The target is a 4Fe-4S dicluster domain-containing protein from the Asgard group.

Target sequence: MFKRDRKTIICDAELCTGCEICEFICSITKEGVLQPYHSNIRRIRIEPIVNFAITCQFCKDPPCVGACPEKALEPDEKTGIIRIDENKCDGCGFCIRACPFGAIKLHLKNEKVIICDQCIDEEDGPQCVVLCPKEALEHTTLDAYADKVSKGAVEKLLKAYTEEKTS

Starting binder sequence: QLFFSEDSYYEVRIWRKRSKRIPIIARSESNGHVSLRIFTGKKLRRVRLPNDEENVRLLDRFISSFKDHFGDDYRVEYERFRLQ

Co-folded model of the target and the binder:
Amino acid sequence: MFKRDRKTIICDAELCTGCEICEFICSITKEGVLQPYHSNIRRIRIEPIVNFAITCQFCKDPPCVGACPEKALEPDEKTGIIRIDENKCDGCGFCIRACPFGAIKLHLKNEKVIICDQCIDEEDGPQCVVLCPKEALEHTTLDAYADKVSKGAVEKLLKAYTEEKTS
Amino acid sequence: QLFFSEDSYYEVRIWRKRSKRIPIIARSESNGHVSLRIFTGKKLRRVRLPNDEENVRLLDRFISSFKDHFGDDYRVEYERFRLQ
């Protein structure tokens, strides 16, 4: 499913508040509009306490590509970014149904699909990462992120242990 | 709520109180538009929208997200400017 060297946008659920800023910034960046439904990132809220944001995961063998009857979707072999041929896309939604992450949306106006492109044309990288007020988003690989989380967990344990001994 | 007046325009500025975060500036304009300026580190991004009901609502929702979720960390300031 995943290639280990592919970056994606990873959300820290402990930091995410479930605001909509990542969706707003994405729509602003991609289309110059202020509309969350035009964003390539999806804010997820699972009551009562879970907040999350998810994008395309740039799969090794993308189900969305195989599901497209018009062959409008083409993955970049290195990054996994899905290029959309808007002349071929008819908005049928089979790719939306096929995505296991729910990361593909139908554009409200032109009814073509939209998929995160990691802001490859932006010098500063993914704008959702840049402008997240809680810094809950990171543009990194799954392996690098897992290593960071493991080190953070150890640091929290060491801090709690040290404070208990000194108090 | 974002506001409009015949003789004035209003500006909303959003800062992270104790951060190097770049300010976000939303401005109501007398010409029936709202402008939004976002500094993303090295670039100024500008969006200019008609002030129709949907855009005003969405802009208000965007601004309110900073107050509602990050009120301890972000400052939201409203300023009134006269049209000359």
């Amino acid at each position: 499913m995943f290639k280990r060297d592919r970056k994606t946008i990873i959300c820290d659920a402990e930091l995410c508040t479930g605001c909509e800023i990542c969706e707003f910034i994405c729509s602003i960046t991609k289309e110059g509009v202020l509309q969350p439904y035009h964003s390539n990132i999806r804010r997820i809220r699972i009551e009562p306490i879970v907040n999350f944001a998810i994008t395309c995961q740039f799969c090794k063998d993308p189900p969305c590509v195989g599901a497209c009857p018009e062959k409008a979707l083409e993955p970049d072999e290195k990054t996994g970014i899905i290029r959309i041929d808007e002349n071929k896309c008819d908005g049928c939604g089979f790719c939306i149904r096929a995505c296991p992450f729910g990361a593909i949306k139908l554009h409200l106006k032109n009814e073509k699909v939209i998929i995160c492109d990691q802001c490859i044309d932006e010098e500063d990288g993914p704008q959702c990462v840049v402008l997240c007020p809680k810094e809950a988003l990171e543009h990194t690989t799954l392996d690098a992120y897992a290593d960071k989380v493991s080190k953070g967990a150890v640091e929290k344990l060491l801090k709690a242990y040290t404070e208990e001994k000194t108090s | 709520q974002l506001f409009f007046s015949e003789d004035s325009y209003y500006e909303v500025r959003i800062w992270r109180k104790r951060s190097k975060r770049i300010p976000i500036i939303a401005r109501s304009e007398s010409n029936g538009h709202v402008s939004l300026r976002i500094f993303t580190g090295k670039k100024l991004r500008r969006v200019r929208l008609p002030n129709d009901e949907e855009n005003v609502r969405l802009l208000d929702r965007f601004i309110s997200s900073f107050k509602d979720h990050f009120g301890d960390d972000y400052r939201v300031e409203y300023e009134r400017f006269r049209l000359q």

Every structure and outcome here comes from computation, and none is measured in an experiment.

Round 1. Does D73E damage binding to the target?

Prediction: It doesn't; binding is stable. The binder's Asp73 sits in a loop and only grazes the target's Lys134. Glutamate keeps the negative charge and reaches a little farther, brushing Pro133 too. Elsewhere, the binder's Arg16 loses its salt bridge to the target's Glu135, and its Arg45 slips off Ile28, with little net effect. The starting design remains the baseline.

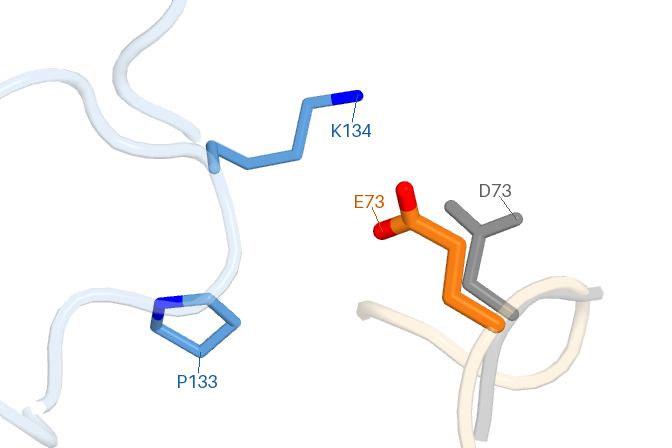
D73E beside the target's Pro133 and Lys134, with the old side chain in gray, the new one in orange and target residues in blue. Each close-up shows one of several predicted models, with close polar atoms joined by dashes; the description keeps to bonds found in a majority of the models.

Round 2. F66Y: keep or toss, binding-wise?

Prediction: Keep; binding improves. Position 66 lies on the binder's helix, where both phenylalanine and tyrosine pack against the target's Ile21. The added hydroxyl finds no hydrogen-bond partner on the target, but other contacts shift. The binder's Arg45 gains a hydrogen bond to the target's Gln127, and its Asp73 forms a salt bridge with Lys134, while hydrogen bonds to the target's Gln35 and Thr17 disappear. The benefit may come from a small adjustment in how the binder sits. F66Y joins the baseline.

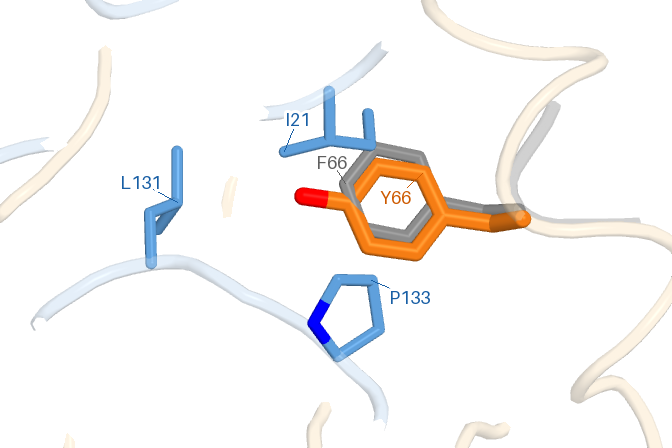
F66Y with the target's Ile21, Leu131 and Pro133.

Round 3. Does R45Y leave binding unchanged?

Prediction: No, binding goes down. From the binder's fourth strand, Arg45 packs against the target's Ile28, Thr29 and Gln127, hydrogen-bonds to Gln127 and forms a salt bridge with Glu122. Tyrosine keeps that packing, adds Ile25 and hydrogen-bonds to both Thr29 and Gln127. Being neutral, however, it cannot pair with Glu122, and the binder's Arg16 also loses its bridge to Glu135. Charge pairing seems to matter more here than extra packing. Arg45 stays.

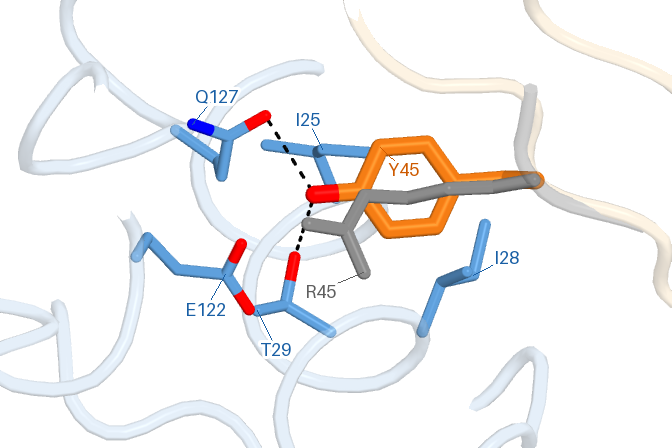
R45Y among the target's Ile25, Ile28, Thr29, Glu122 and Gln127.

Round 4. Would you expect H69E to loosen this binder's hold on the target?

Prediction: Yes, it loosens. His69, at the end of the binder's helix, rests against the target's Thr17, Pro133 and Lys134. Glutamate hydrogen-bonds to Thr17, makes a backbone hydrogen bond to Lys134 and packs against Cys19, Pro133 and Lys134. Meanwhile, the binder's Ser65 loses its contacts with the target's Cys19 and Ile21, and the Asp73 salt bridge breaks. A charged carboxylate is costly to strip of water, so it may suit this spot less well than a mostly neutral ring. His69 stays.

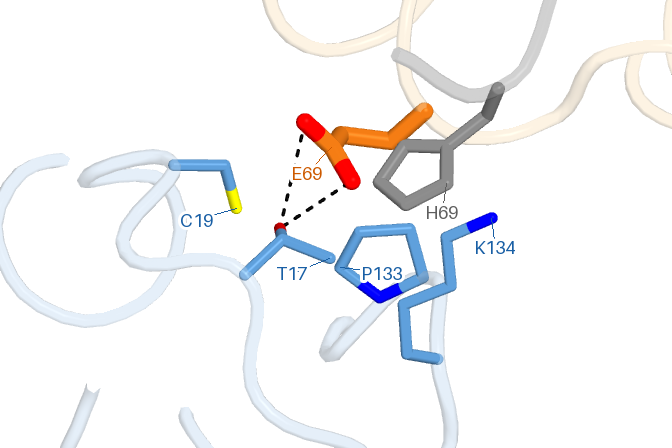
H69E with the target's Thr17, Cys19, Pro133 and Lys134.

Round 5. Is this binder worse than the baseline after S65W?

Prediction: Yes, it binds far worse. Ser65, on the binder's helix, fits against the target's Cys19 and Ile21 and hydrogen-bonds to the Cys19 backbone. With tryptophan, the complex cannot be modelled reliably, so there are no new contacts to interpret. The likely trouble is size: the helix passes close to the target here, leaving little room for a double ring. The change is dropped.

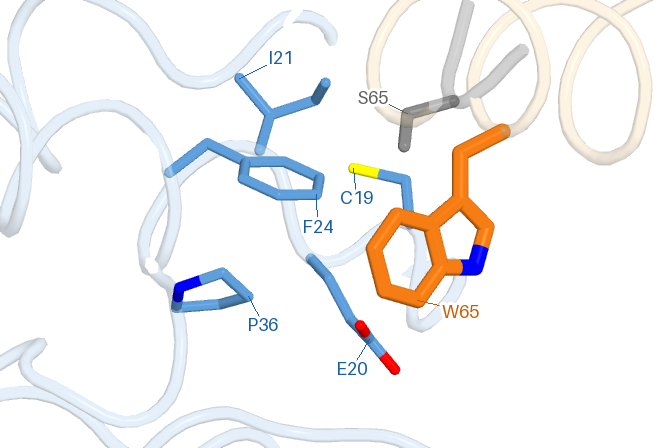
S65W near the target's Cys19, Glu20, Ile21, Phe24 and Pro36.

Round 6. Does L49M harm binding?

Prediction: It doesn't; binding improves. Leu49, on the binder's fourth strand, packs against the target's Leu34, and methionine does the same. Its unbranched, flexible side chain may settle more comfortably on that hydrophobic surface, though the contacts do not show a clear cause. The only other difference is that the binder's Ser65 loses its hydrogen bond to the target's Cys19 backbone. The baseline now carries F66Y/L49M.

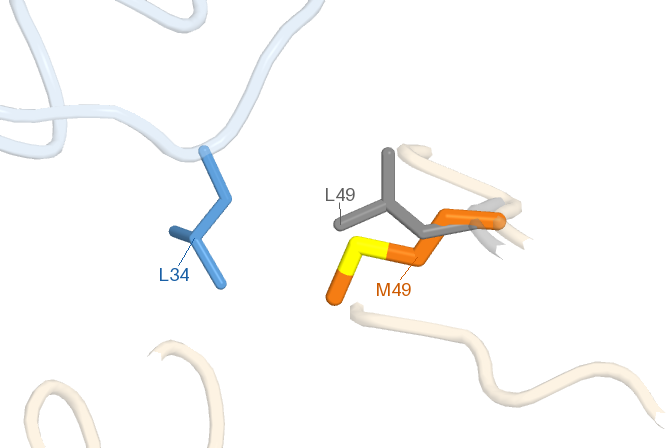
L49M beside the target's Leu34.

Round 7. S65A: keep or toss?

Prediction: Either; binding is about the same. In this baseline, the binder's Ser65 simply packs against the target's Ile21. Alanine keeps that contact and adds Cys19, while the binder's His69 gains a hydrogen bond to Thr17 and its Phe70 reaches Ile21. Taken with the tryptophan result, this suggests that small size matters more at position 65 than the hydroxyl does. With no clear gain, serine stays.

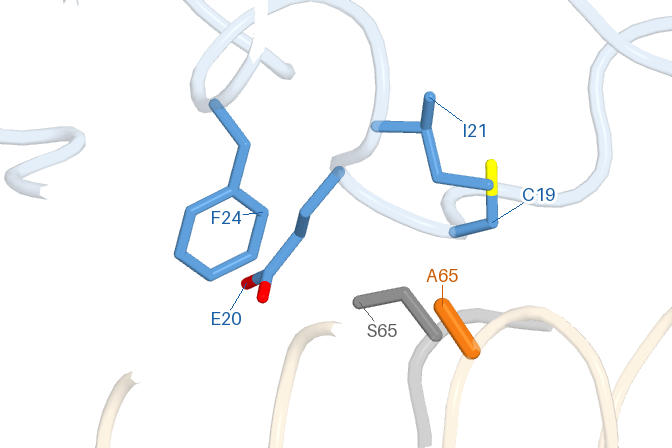
S65A near the target's Cys19, Glu20, Ile21 and Phe24.

Round 8. With Met49 in place, does R45Y leave binding unchanged?

Prediction: No, binding drops sharply. Tyrosine again extends the packing of the binder's Arg45 to the target's Ile25 and keeps the Gln127 hydrogen bond, but gives up the salt bridge to Glu122. This time it makes no hydrogen bond to Thr29. The binder's Asp73 and Tyr74 also lose their contacts with the target's Lys134 and Pro133, and a few gains elsewhere do not compensate. The Glu122 pairing is lost in both backgrounds, which strengthens the case for a positive charge here. Arg45 stays.

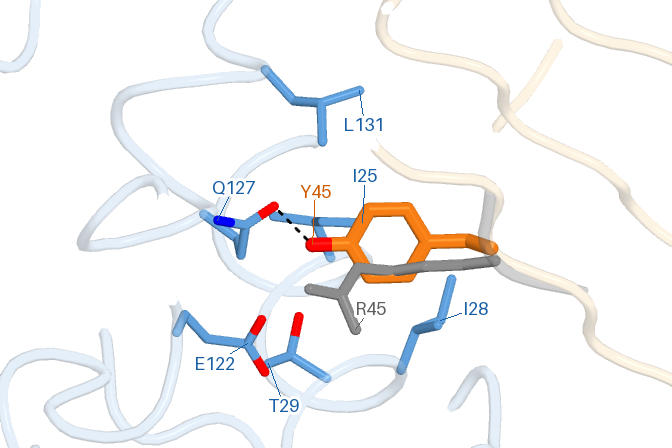
R45Y with the target's Ile25, Ile28, Thr29, Glu122, Gln127 and Leu131.

Round 9. Would you expect G41Y to loosen the binder's hold?

Prediction: Yes, it loosens greatly. Gly41 lies in the loop between the binder's third and fourth strands, just brushing the target's Asp124. Tyrosine makes no lasting contact with the target, and the binder's Asp73 and Tyr74 again let go of Lys134 and Pro133. Glycine can adopt backbone angles that strain other residues, so replacing it may distort the turn that positions the neighbouring strands. The change is dropped.

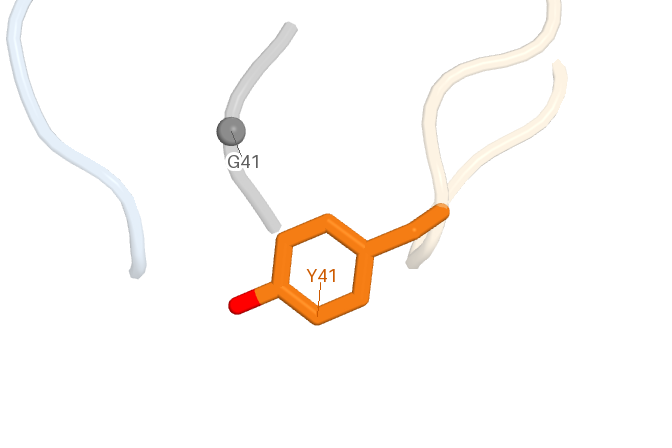
G41Y, with the old binder laid onto the new pose and no target residue close enough to draw.

Round 10. Is the binder worse than the baseline after D52N?

Prediction: No, it binds about the same. Position 52 is in the loop leading into the binder's helix, and neither aspartate nor asparagine holds a contact with the target. The change removes a charge while preserving size and shape, and the rest of the interface is undisturbed. Asp52 stays.

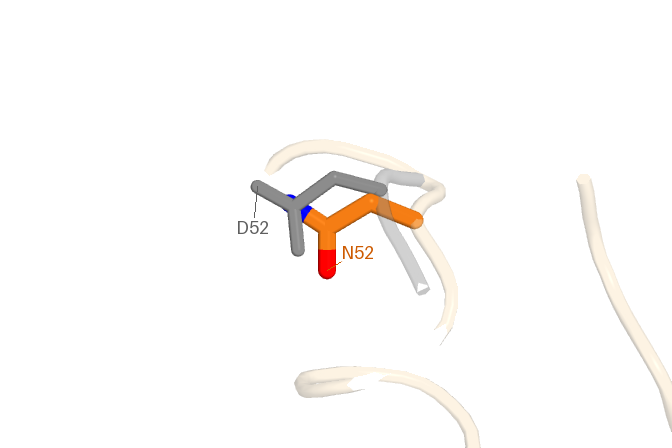
D52N, with no target residue close enough to draw.

Round 11. Does L36Q damage binding?

Prediction: It does; binding suffers badly. Leu36, on the binder's third strand, makes only glancing contact with the target's Ile28 and Leu34. With glutamine, no trustworthy model of the complex emerges. Such light contact hardly explains so large a loss. Leucine may support the binder's own hydrophobic core, or a polar amide may be unwelcome beside this nonpolar patch of the target. Leu36 stays.

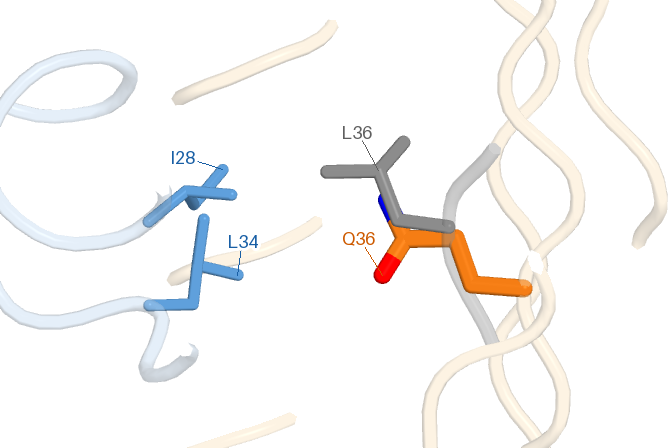
L36Q, with the variant laid onto the earlier design's pose beside the target's Ile28 and Leu34.

Round 12. H69E on the baseline carrying Met49: keep or toss?

Prediction: Toss; binding worsens greatly. Glutamate keeps the packing that the binder's His69 has with the target's Thr17, Pro133 and Lys134, adds Cys19 and again hydrogen-bonds to Thr17 and Lys134. The neighbouring binder residues Asp73 and Tyr74 lose their contacts with Lys134 and Pro133. Ser65 regains its bond to the target's Cys19 backbone this time, so its loss in round 4 cannot explain both results. The added negative charge remains a plausible cause. His69 stays.

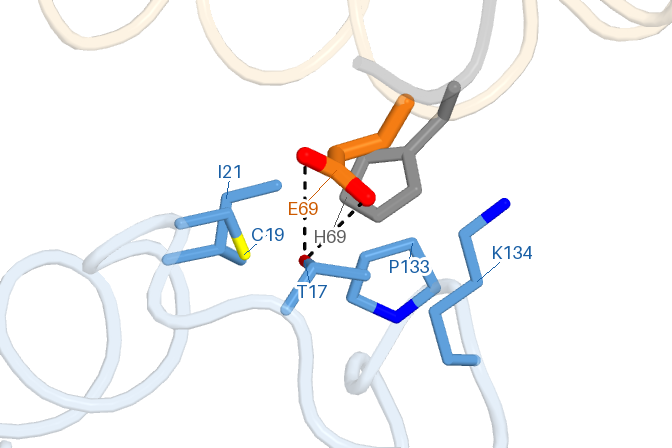
H69E among the target's Thr17, Cys19, Ile21, Pro133 and Lys134.

Round 13. Does G41S leave binding unchanged?

Prediction: No, binding falls steeply. Serine at this binder loop position lacks even glycine's faint contact with the target's Asp124. The Asp73 salt bridge goes too, while the binder picks up contacts with the target's Glu135, Phe24 and Thr17. Since small serine and large tyrosine both fare poorly, bulk alone is an unlikely explanation. The loop probably needs glycine's backbone freedom. Gly41 stays.

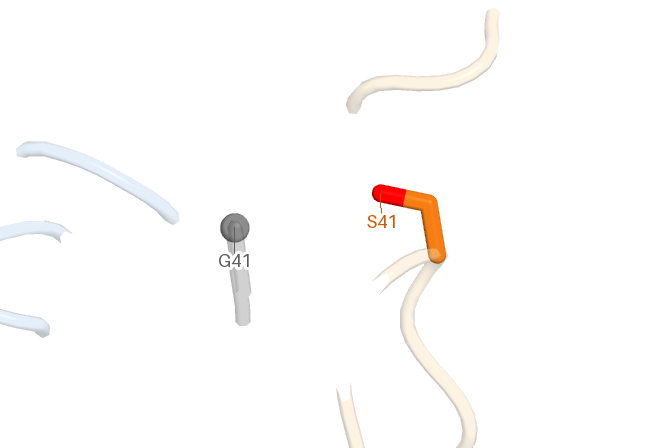
G41S, with the old binder laid onto the new pose and no target residue within drawing range.

Round 14. Would you expect Y66N to loosen the hold on the target?

Prediction: Yes, it loosens a great deal. The binder's Tyr66 lays its ring against the target's Ile21, which the shorter, polar asparagine scarcely reaches. Hydrogen bonds appear from the binder's Ser65 and His69, but its Asp73 and Tyr74 lose their target contacts. Both phenylalanine and tyrosine cover Ile21, suggesting that the ring is the main requirement and the hydroxyl a refinement. Tyr66 stays.

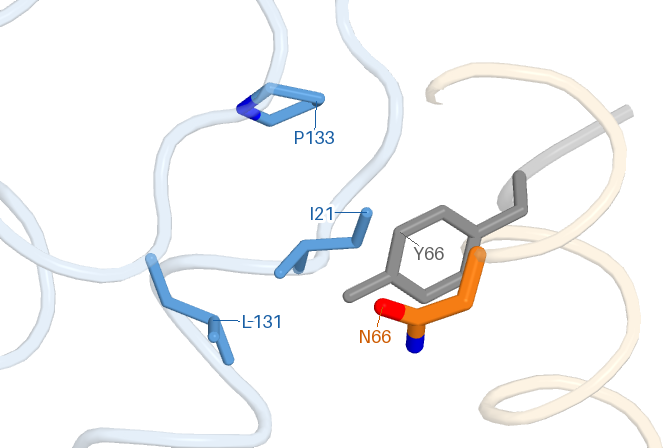
Y66N with the target's Ile21, Leu131 and Pro133.

Round 15. Is the binder worse than the baseline after P23T?

Prediction: No, it binds better. Position 23 is on the binder's second strand, and neither proline nor threonine stays in touch with the target. Threonine favors strands and restores the backbone NH that proline lacks, so it may steady the sheet. Elsewhere, the binder's Lys43 gains a salt bridge to the target's Asp124, Leu58 packs against Phe24, and Phe62 reaches Ile25. The binder's Met49 leaves Leu34, and the Asp73 salt bridge breaks, so that bridge appears dispensable. The baseline becomes F66Y/L49M/P23T.

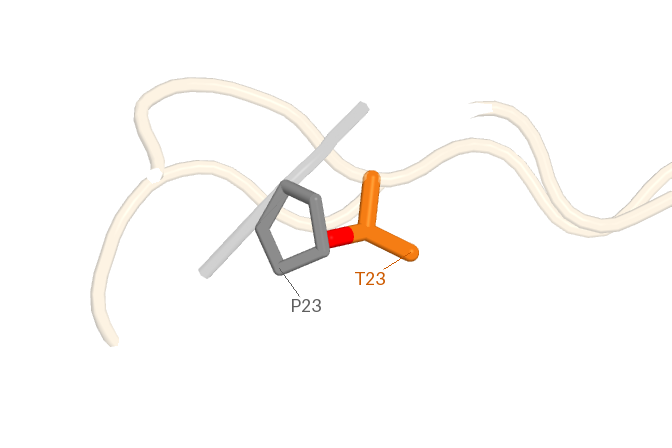
P23T, with the old binder laid onto the new pose and no target residue near enough to show.

Round 16. Does W15I damage binding?

Prediction: It doesn't; binding holds steady. Trp15, on the binder's first strand, has no consistent contact with the target, and neither does isoleucine. The strand appears to tolerate this smaller hydrophobic residue, but nothing is clearly gained. Trp15 stays.

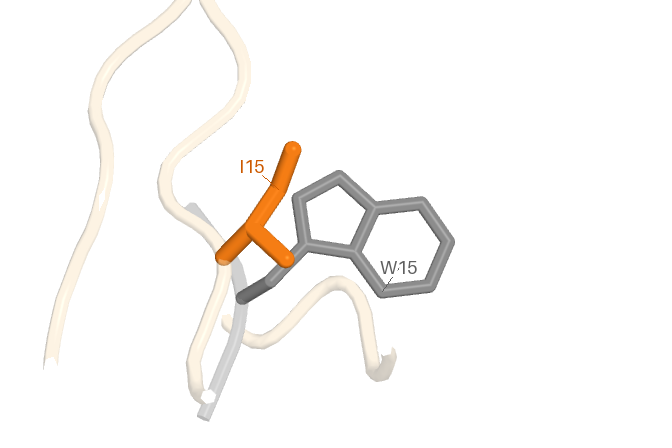
W15I, with no target residue close enough to draw.

The best design overall carries P23T/L49M/F66Y. Its interface is modelled with confidence, and it is predicted to bind far better than the starting design.

Final binder sequence: QLFFSEDSYYEVRIWRKRSKRITIIARSESNGHVSLRIFTGKKLRRVRMPNDEENVRLLDRFISSYKDHFGDDYRVEYERFRLQ

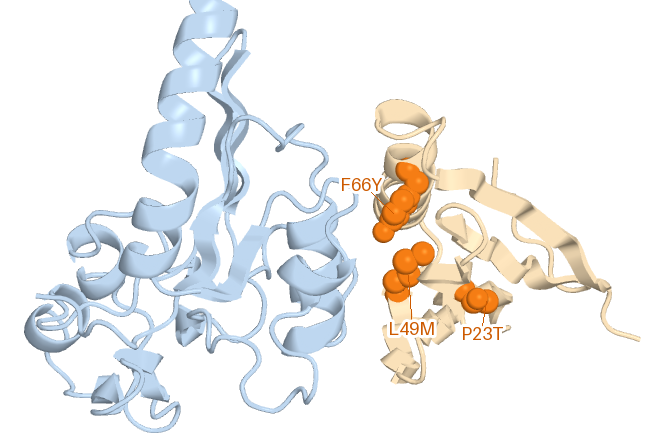
The whole final complex, with the target in pale blue, the binder in pale orange and the side chains that differ from the start as orange spheres.

The predictions favor a binder that covers the target's hydrophobic patch of Ile21, Phe24, Ile25, Ile28 and Leu34. On the binder, Leu58, Leu59 and Phe62 do this from the helix, with Ile38 and Val47 helping from the sheet. Position 66 favors an aromatic ring against the target's Ile21, preferably tyrosine, and position 65 a small side chain such as serine or alanine. The binder's His69, Phe70 and Tyr74 together cover the target's loops around Cys19 and Pro133. Methionine is preferred over leucine at binder position 49, although its contact with Leu34 does not persist.

Around that patch, the models place positive binder side chains opposite the target's acids: Arg45 at Glu122, Lys43 at Glu122 and Asp124, Arg61 at Glu20, and Arg16 at Glu135. Of these, only Arg45 is tested directly. Behind the interface, the predictions favor Gly41, Leu36 and Thr23, probably for the binder's own shape. They argue against bulk at position 65, a short polar residue at 66, glutamate at 69, glutamine at 36, a side chain at 41, and trading the charge at 45 for extra packing.